Client: The site on my target, a helix-turn-helix domain-containing protein from Eubacteriales, is a greasy helical surface bordered by charges. How does a minibinder cover the one while accommodating the other?

The target: MDYKLLGKNIKEARKSLKMTQEQLAEQIDVSTVFISQIENGSRKPSLETIYKISIALKIKIDTLINNDTAGENIRDIEKLIELLSRCSPSERDFVTDISREVIIKLMEHKILD

The starting binder: GRRRRRLRLLRRLERSDRFVRLARIAAEVVRELVRIVFRRNGNPNSAQIEEVFDELFDVAIEVIARRLARQ

Co-folded model of the target and the binder:
Amino acid sequence: MDYKLLGKNIKEARKSLKMTQEQLAEQIDVSTVFISQIENGSRKPSLETIYKISIALKIKIDTLINNDTAGENIRDIEKLIELLSRCSPSERDFVTDISREVIIKLMEHKILD
Amino acid sequence: GRRRRRLRLLRRLERSDRFVRLARIAAEVVRELVRIVFRRNGNPNSAQIEEVFDELFDVAIEVIARRLARQ
Repeated sequence: MDYKLLGKNIKEARKSLKMTQEQLAEQIDVSTVFISQIENGSRKPSLETIYKISIALKIKIDTLINNDTAGENIRDIEKLIELLSRCSPSERDFVTDISREVIIKLMEHKILD
Repeated sequence: GRRRRRLRLLRRLERSDRFVRLARIAAEVVRELVRIVFRRNGNPNSAQIEEVFDELFDVAIEVIARRLARQ
């Protein structure tokens, strides 16, 4: 288990709820120092503690443990979505055409798998 | 060669408001797709980056030219 990744994911989920370390610690009945150590990766929490954190933060335990790609995927396409919202139907067809050709070239260079 | 033909095509198309609009859209699409792909797959070396961008630019010009030729 990657405890640095786990701590990063816990910190980001807590901040997204605008919750302080003190509030999280109180909710799962641990010290604030304990939460700080988990978030910076210097402490290895038990699976029971990870589960309590997942409930408190309203996030799946798998998301805390594994690489957090969901938020990055949304941010990646956000600017393309904004571009499409400003495009006419004909321009959206053009975006489709250019995107297809770009992807083909990236596959030819083995950059996209 | 291909570079000289591309430059002549660009100079004729630059006077078109429609070309400018499509070129801006293409630039945004290329920039964002490349950013996403490099972020997920790792950055290629600098020579590979330059070659890829040159080919993407050629592709974008060809797609724009086909659209403008349709009327």

Consultant: Initially, its second and third helices cover target Phe94, Ile98 and Val102, with salt bridges around the edges. All structures here, and all judgments of whether a mutation strengthens, weakens or maintains binding, are computed rather than measured. Each candidate is built on and compared with the best design so far, the reference.

Client: What does R39Q/I64H/R66L do to the binder?

Consultant: Predicted binding is essentially unchanged, so the start remains the reference. Gln39 loses the salt bridge to target Asp76, while position 64 leaves target Phe94 for Ser85 and Arg92. Leu66 finds no lasting partner. The binder sits differently, which makes the individual mutations hard to interpret.

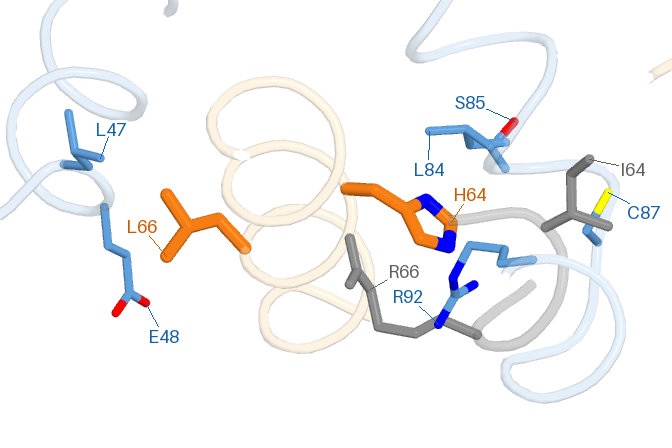
I64H and R66L near target Ser85 and Arg92, with the old binder laid onto the new pose, old side chains gray, new ones orange and target residues blue. Here and below, any dashes link polar atoms that lie close in one sampled model; a bond that most other predictions lack is treated as absent in the text.

Client: And R31E?

Consultant: Predicted affinity is higher, and this becomes the reference. Binder Arg31 has no consistent contact, whereas Glu31 rests against target Leu47. Trimming the binder's considerable positive charge may help, but that contact alone explains little.

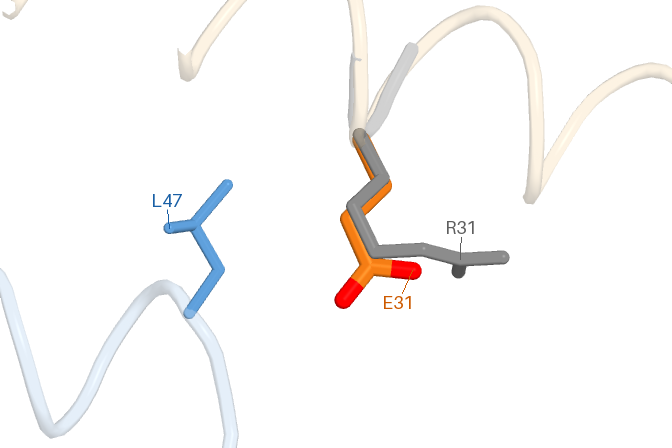
R31E beside target Leu47, with the old binder laid onto the new pose.

Client: What about I25R/E28K/F38M?

Consultant: By the model, this candidate is far less likely to bind, and it cannot be placed reliably. In the reference, Ile25 lies against target Glu91 and Phe94, Glu28 pairs with target Arg86, and Phe38 touches target Tyr51 and Ile111. New positive charges near Arg86 plausibly repel it, though no mutation is isolated.

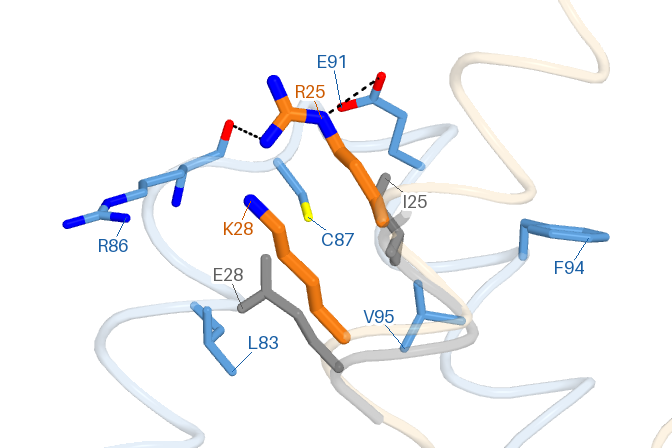
I25R and E28K near target Arg86, Glu91 and Phe94.

Client: How does V63W fare?

Consultant: It is predicted to be severely damaging, leaving no trustworthy pose. Binder Val63 nestles against target Phe94, Ile98 and Glu101, where an indole ring probably cannot fit.

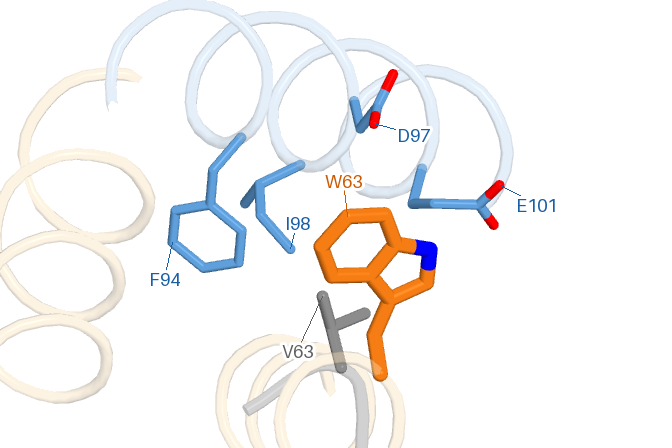
V63W among target Phe94, Ile98 and Glu101.

Client: And F53R?

Consultant: That is predicted to be tolerated, without displacing the reference. Neither side chain engages the target steadily, which may explain the indifference.

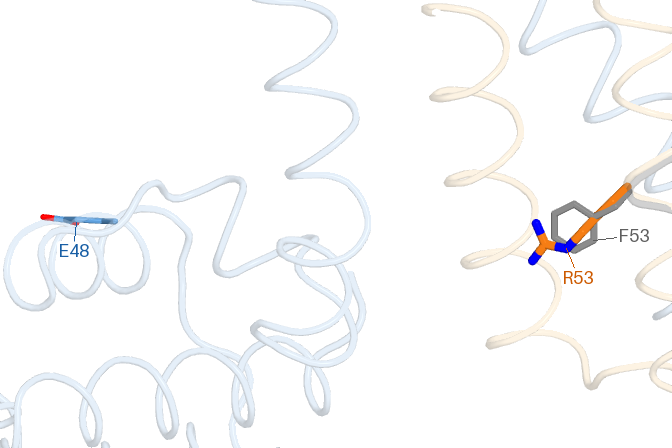
F53R with target Glu48.

Client: What happens with R67H?

Consultant: The modelled interaction gets stronger, and His67 is carried forward. It still touches target Asp93 and Phe94, but replaces the salt bridge to Asp97 with a hydrogen bond. Binder Arg70 now supplies that bridge, so the gain may come from giving the carboxylate both partners.

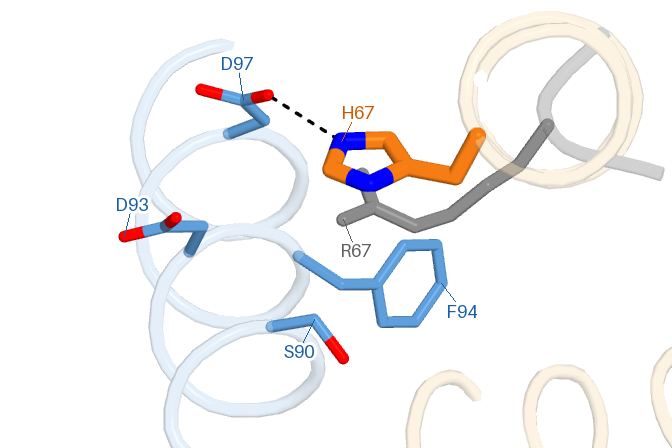
R67H beside target Asp93, Phe94 and Asp97.

Client: How about V29T/R40Y/V52I?

Consultant: Predicted binding is improved, and all three join the reference. Thr29 keeps valine's contact with target Ile98 but drops Val95 and Ser99. Tyr40 gives up a salt bridge to target Asp76, while retaining the hydrogen bond to Asn73 and leaning against it. Ile52 reaches target Ile111 as well as His109. The added packing may outweigh the losses, but the credit cannot be divided.

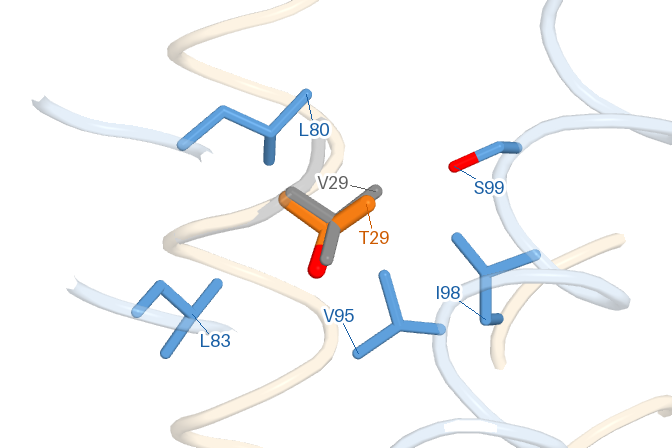
V29T near target Val95, Ile98 and Ser99, with the old binder laid onto the new pose.

Client: And V30I/E32L/V59A?

Consultant: This set is predicted to be advantageous and becomes the reference. Ile30 settles onto target Ile98 and Val102, which valine only grazes. Leu32 removes a negative charge beside target Asp76 and lies against Asp76, Lys79 and Leu80. Ala59 keeps target Glu101 but loses Lys105, and binder Glu31 leaves target Leu47. Less repulsion and fuller hydrophobic coverage are plausible joint causes.

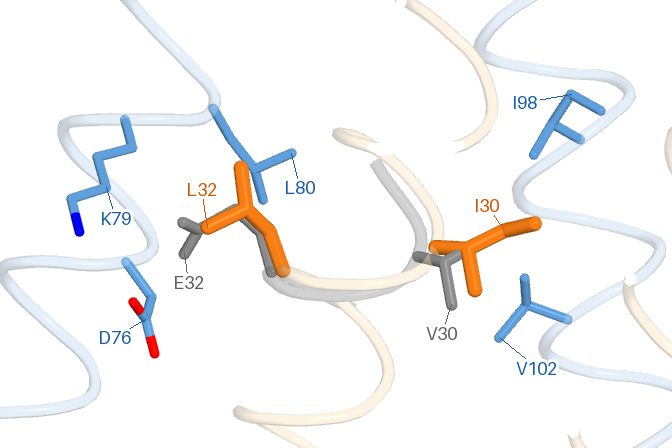
E32L and V30I with target Asp76, Leu80, Ile98 and Val102.

Client: What does P44L do?

Consultant: Predicted affinity is lower, so proline stays. Both residues touch target Ile111, and the contacts do not explain the decline. Proline's rigidity may hold the binder's loop in a useful shape.

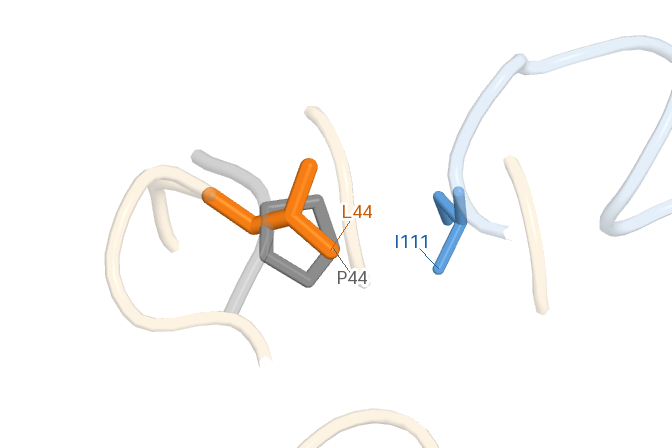
P44L beside target Ile111.

Client: What about E28W/R39N/H67N?

Consultant: Predicted binding is greatly reduced. Trp28 still meets target Leu83 but cannot form the salt bridge to Arg86. Asn39 loses arginine's bridges to target Glu72 and Asp76 and its hydrogen bond to Asn73. Asn67 loses the hydrogen bond to target Asp97. Stripping these polar links together is the likely cause.

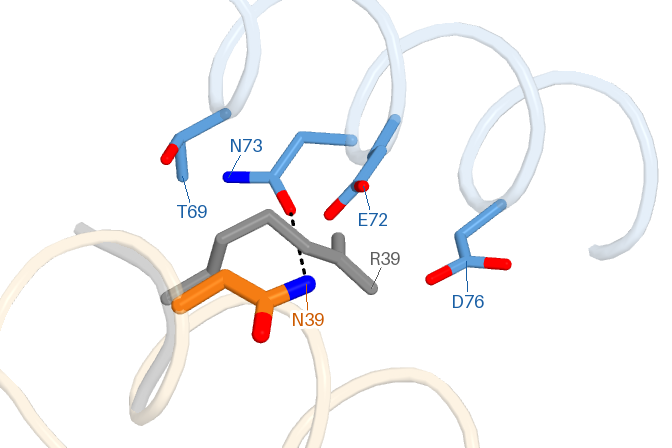
R39N near target Thr69, Glu72, Asn73 and Asp76.

Client: And E28M/R39V/I52V?

Consultant: The modelled interaction gets much weaker. Met28 and Val39 still touch the target, but the salt bridges to its Arg86, Glu72 and Asp76 disappear. The shorter Val52 also falls away from target Leu106.

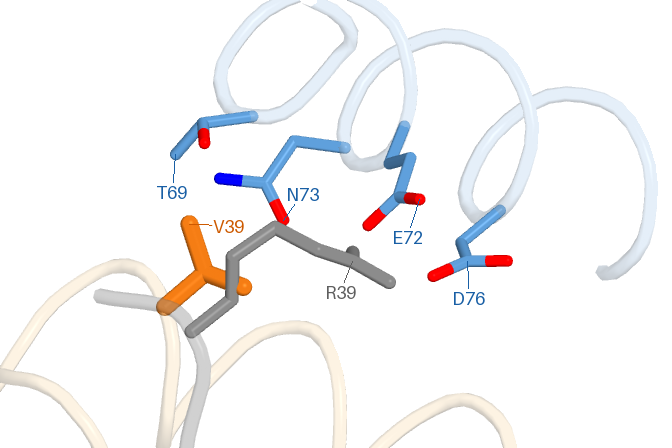
R39V near target Thr69, Glu72, Asn73 and Asp76.

Client: What about R39V alone?

Consultant: Predicted affinity is lower, though less drastically. Val39 touches target Thr69 and Asn73 but offers no charge to Glu72 or Asp76. This suggests that Arg39 matters in this pose, even though the early, repositioned candidate manages without it. It also implies that E28M, I52V or both add to the previous loss.

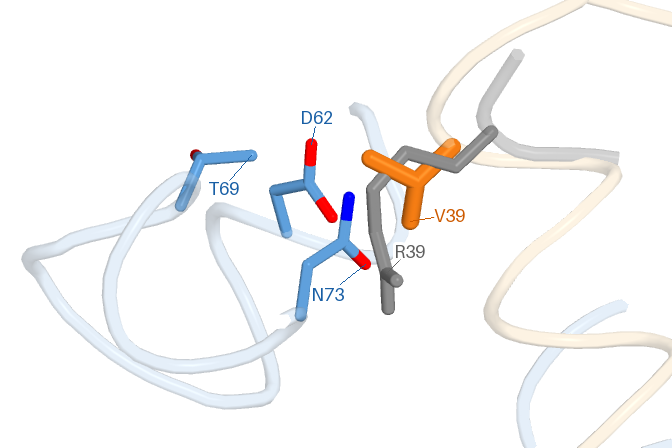
R39V with target Asp62, Thr69 and Asn73, the old binder laid onto the new pose.

Client: How does L56I fare?

Consultant: Predicted binding is about unchanged, and the reference keeps leucine. Either isomer covers target Val102 and Lys105, so the exact branching seems unimportant.

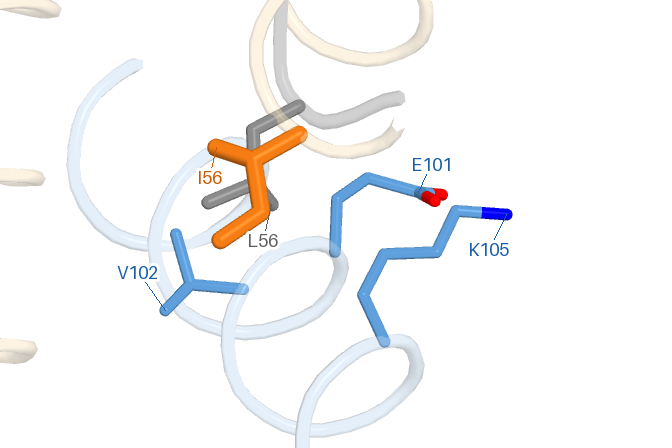
L56I beside target Val102 and Lys105.

Client: And L22G/V37W/I52L?

Consultant: That combination is predicted to be highly damaging. Gly22 nearly loses leucine's contact with target Phe94 and may loosen the binder's helix. The bulky Trp37 keeps target Leu106 but trades Leu112 for Met107. Leu52 retains target Leu106 and His109, making the other two likelier culprits, though neither is isolated.

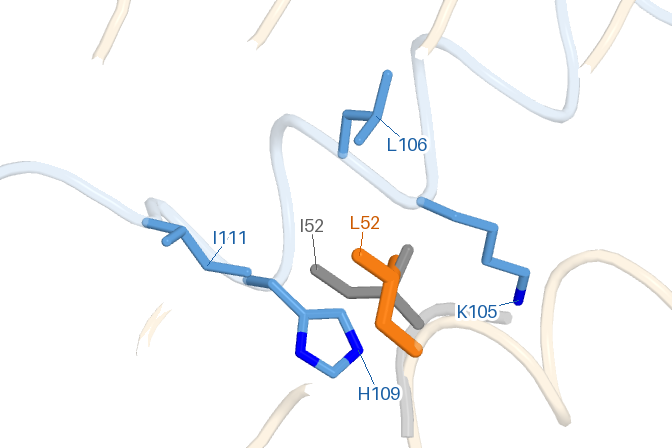
I52L near target Leu106 and His109, with the old binder laid onto the new pose.

Client: What happens with L10R/N41K/H67R?

Consultant: Predicted affinity is about the same, so the reference stands. Position 10 remains outside the interface, Lys41 makes fuller contact with target Ile111, and Arg67 forms salt bridges with target Asp93 and Asp97. Histidine therefore seems dispensable here, although the accompanying mutations could mask a cost.

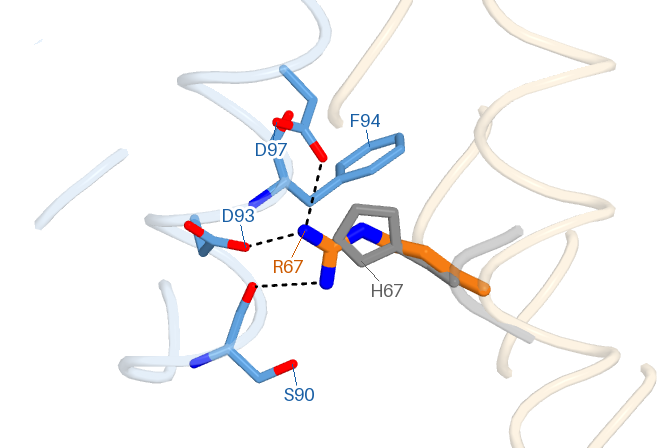
H67R among target Ser90, Asp93, Phe94 and Asp97.

Client: How about V37K/E55R/R70K?

Consultant: The model makes this candidate much less likely to bind, with no dependable placement. Lysine introduces charge where binder Val37 meets target Leu106 and Leu112. Binder Glu55, although near target Glu108, hydrogen-bonds to His109 and touches Lys105, which could repel an arginine. Binder Arg70 only brushes target Asp97 in this reference, so the first two mutations look more suspect.

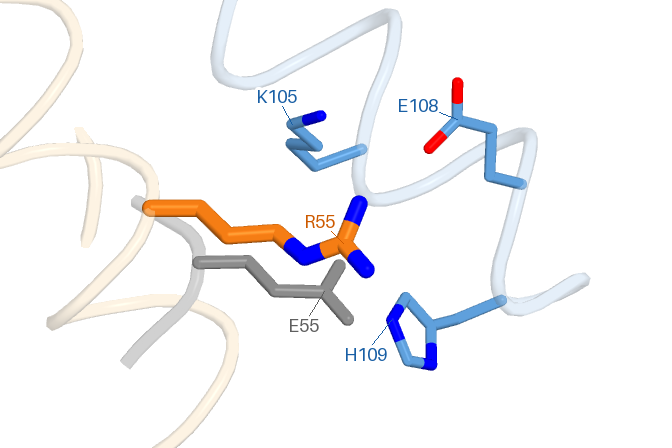
E55R near target Lys105, Glu108 and His109, with the variant laid onto the earlier pose.

Client: And L13S?

Consultant: It is predicted to be tolerated, with no clear gain, and is not kept. This position on the binder's first helix makes no persistent target contact with either side chain.

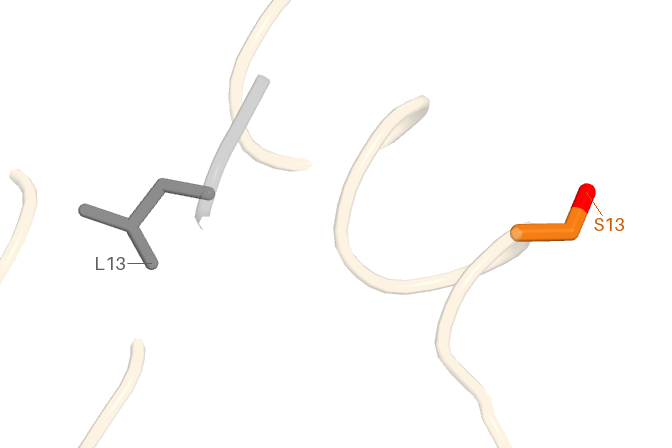
L13S, with the old binder laid onto the new pose and no target residue close enough to draw.

Client: Which design comes out best overall?

Consultant: The one carrying V29T/V30I/R31E/E32L/R40Y/V52I/V59A/R67H. Its predicted binding is greatly improved over the start, and its interface is modelled with confidence.

Its sequence: GRRRRRLRLLRRLERSDRFVRLARIAAETIELLVRIVFRYNGNPNSAQIEEIFDELFDAAIEVIARHLARQ

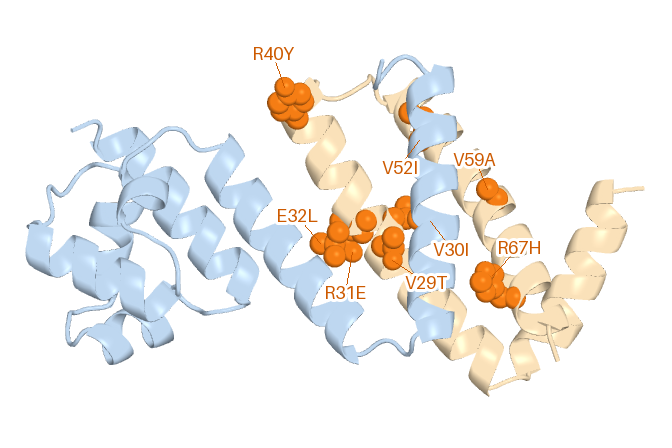
The whole final complex, with the target pale blue, the binder pale orange and side chains that differ from the start as orange spheres.

Client: So what does this target want from a binder?

Consultant: The predictions favor medium-sized aliphatic side chains along the middle. Binder Leu22, Ile25 and Val63 surround target Phe94; binder Ile30, Leu33 and Leu56 cover target Val102; and binder Val37 and Ile52 meet target Leu106. Beside target Asp76, the preferred design has a neutral Leu32 instead of an acid.

Around the rim, they favor complementary partners: an acid at binder position 28 for target Arg86, arginine at 39 for target Glu72 and Asp76, and histidine or possibly arginine at 67 for target Asp97. Proline is preferred at 44 in the loop, while binder positions 13 and 53 appear permissive.

They argue against tryptophan at binder position 63. Less certainly, because those mutations come in groups, they also discourage glycine at 22, bulk or charge at 37, and positive charge at 25, 28 or 55.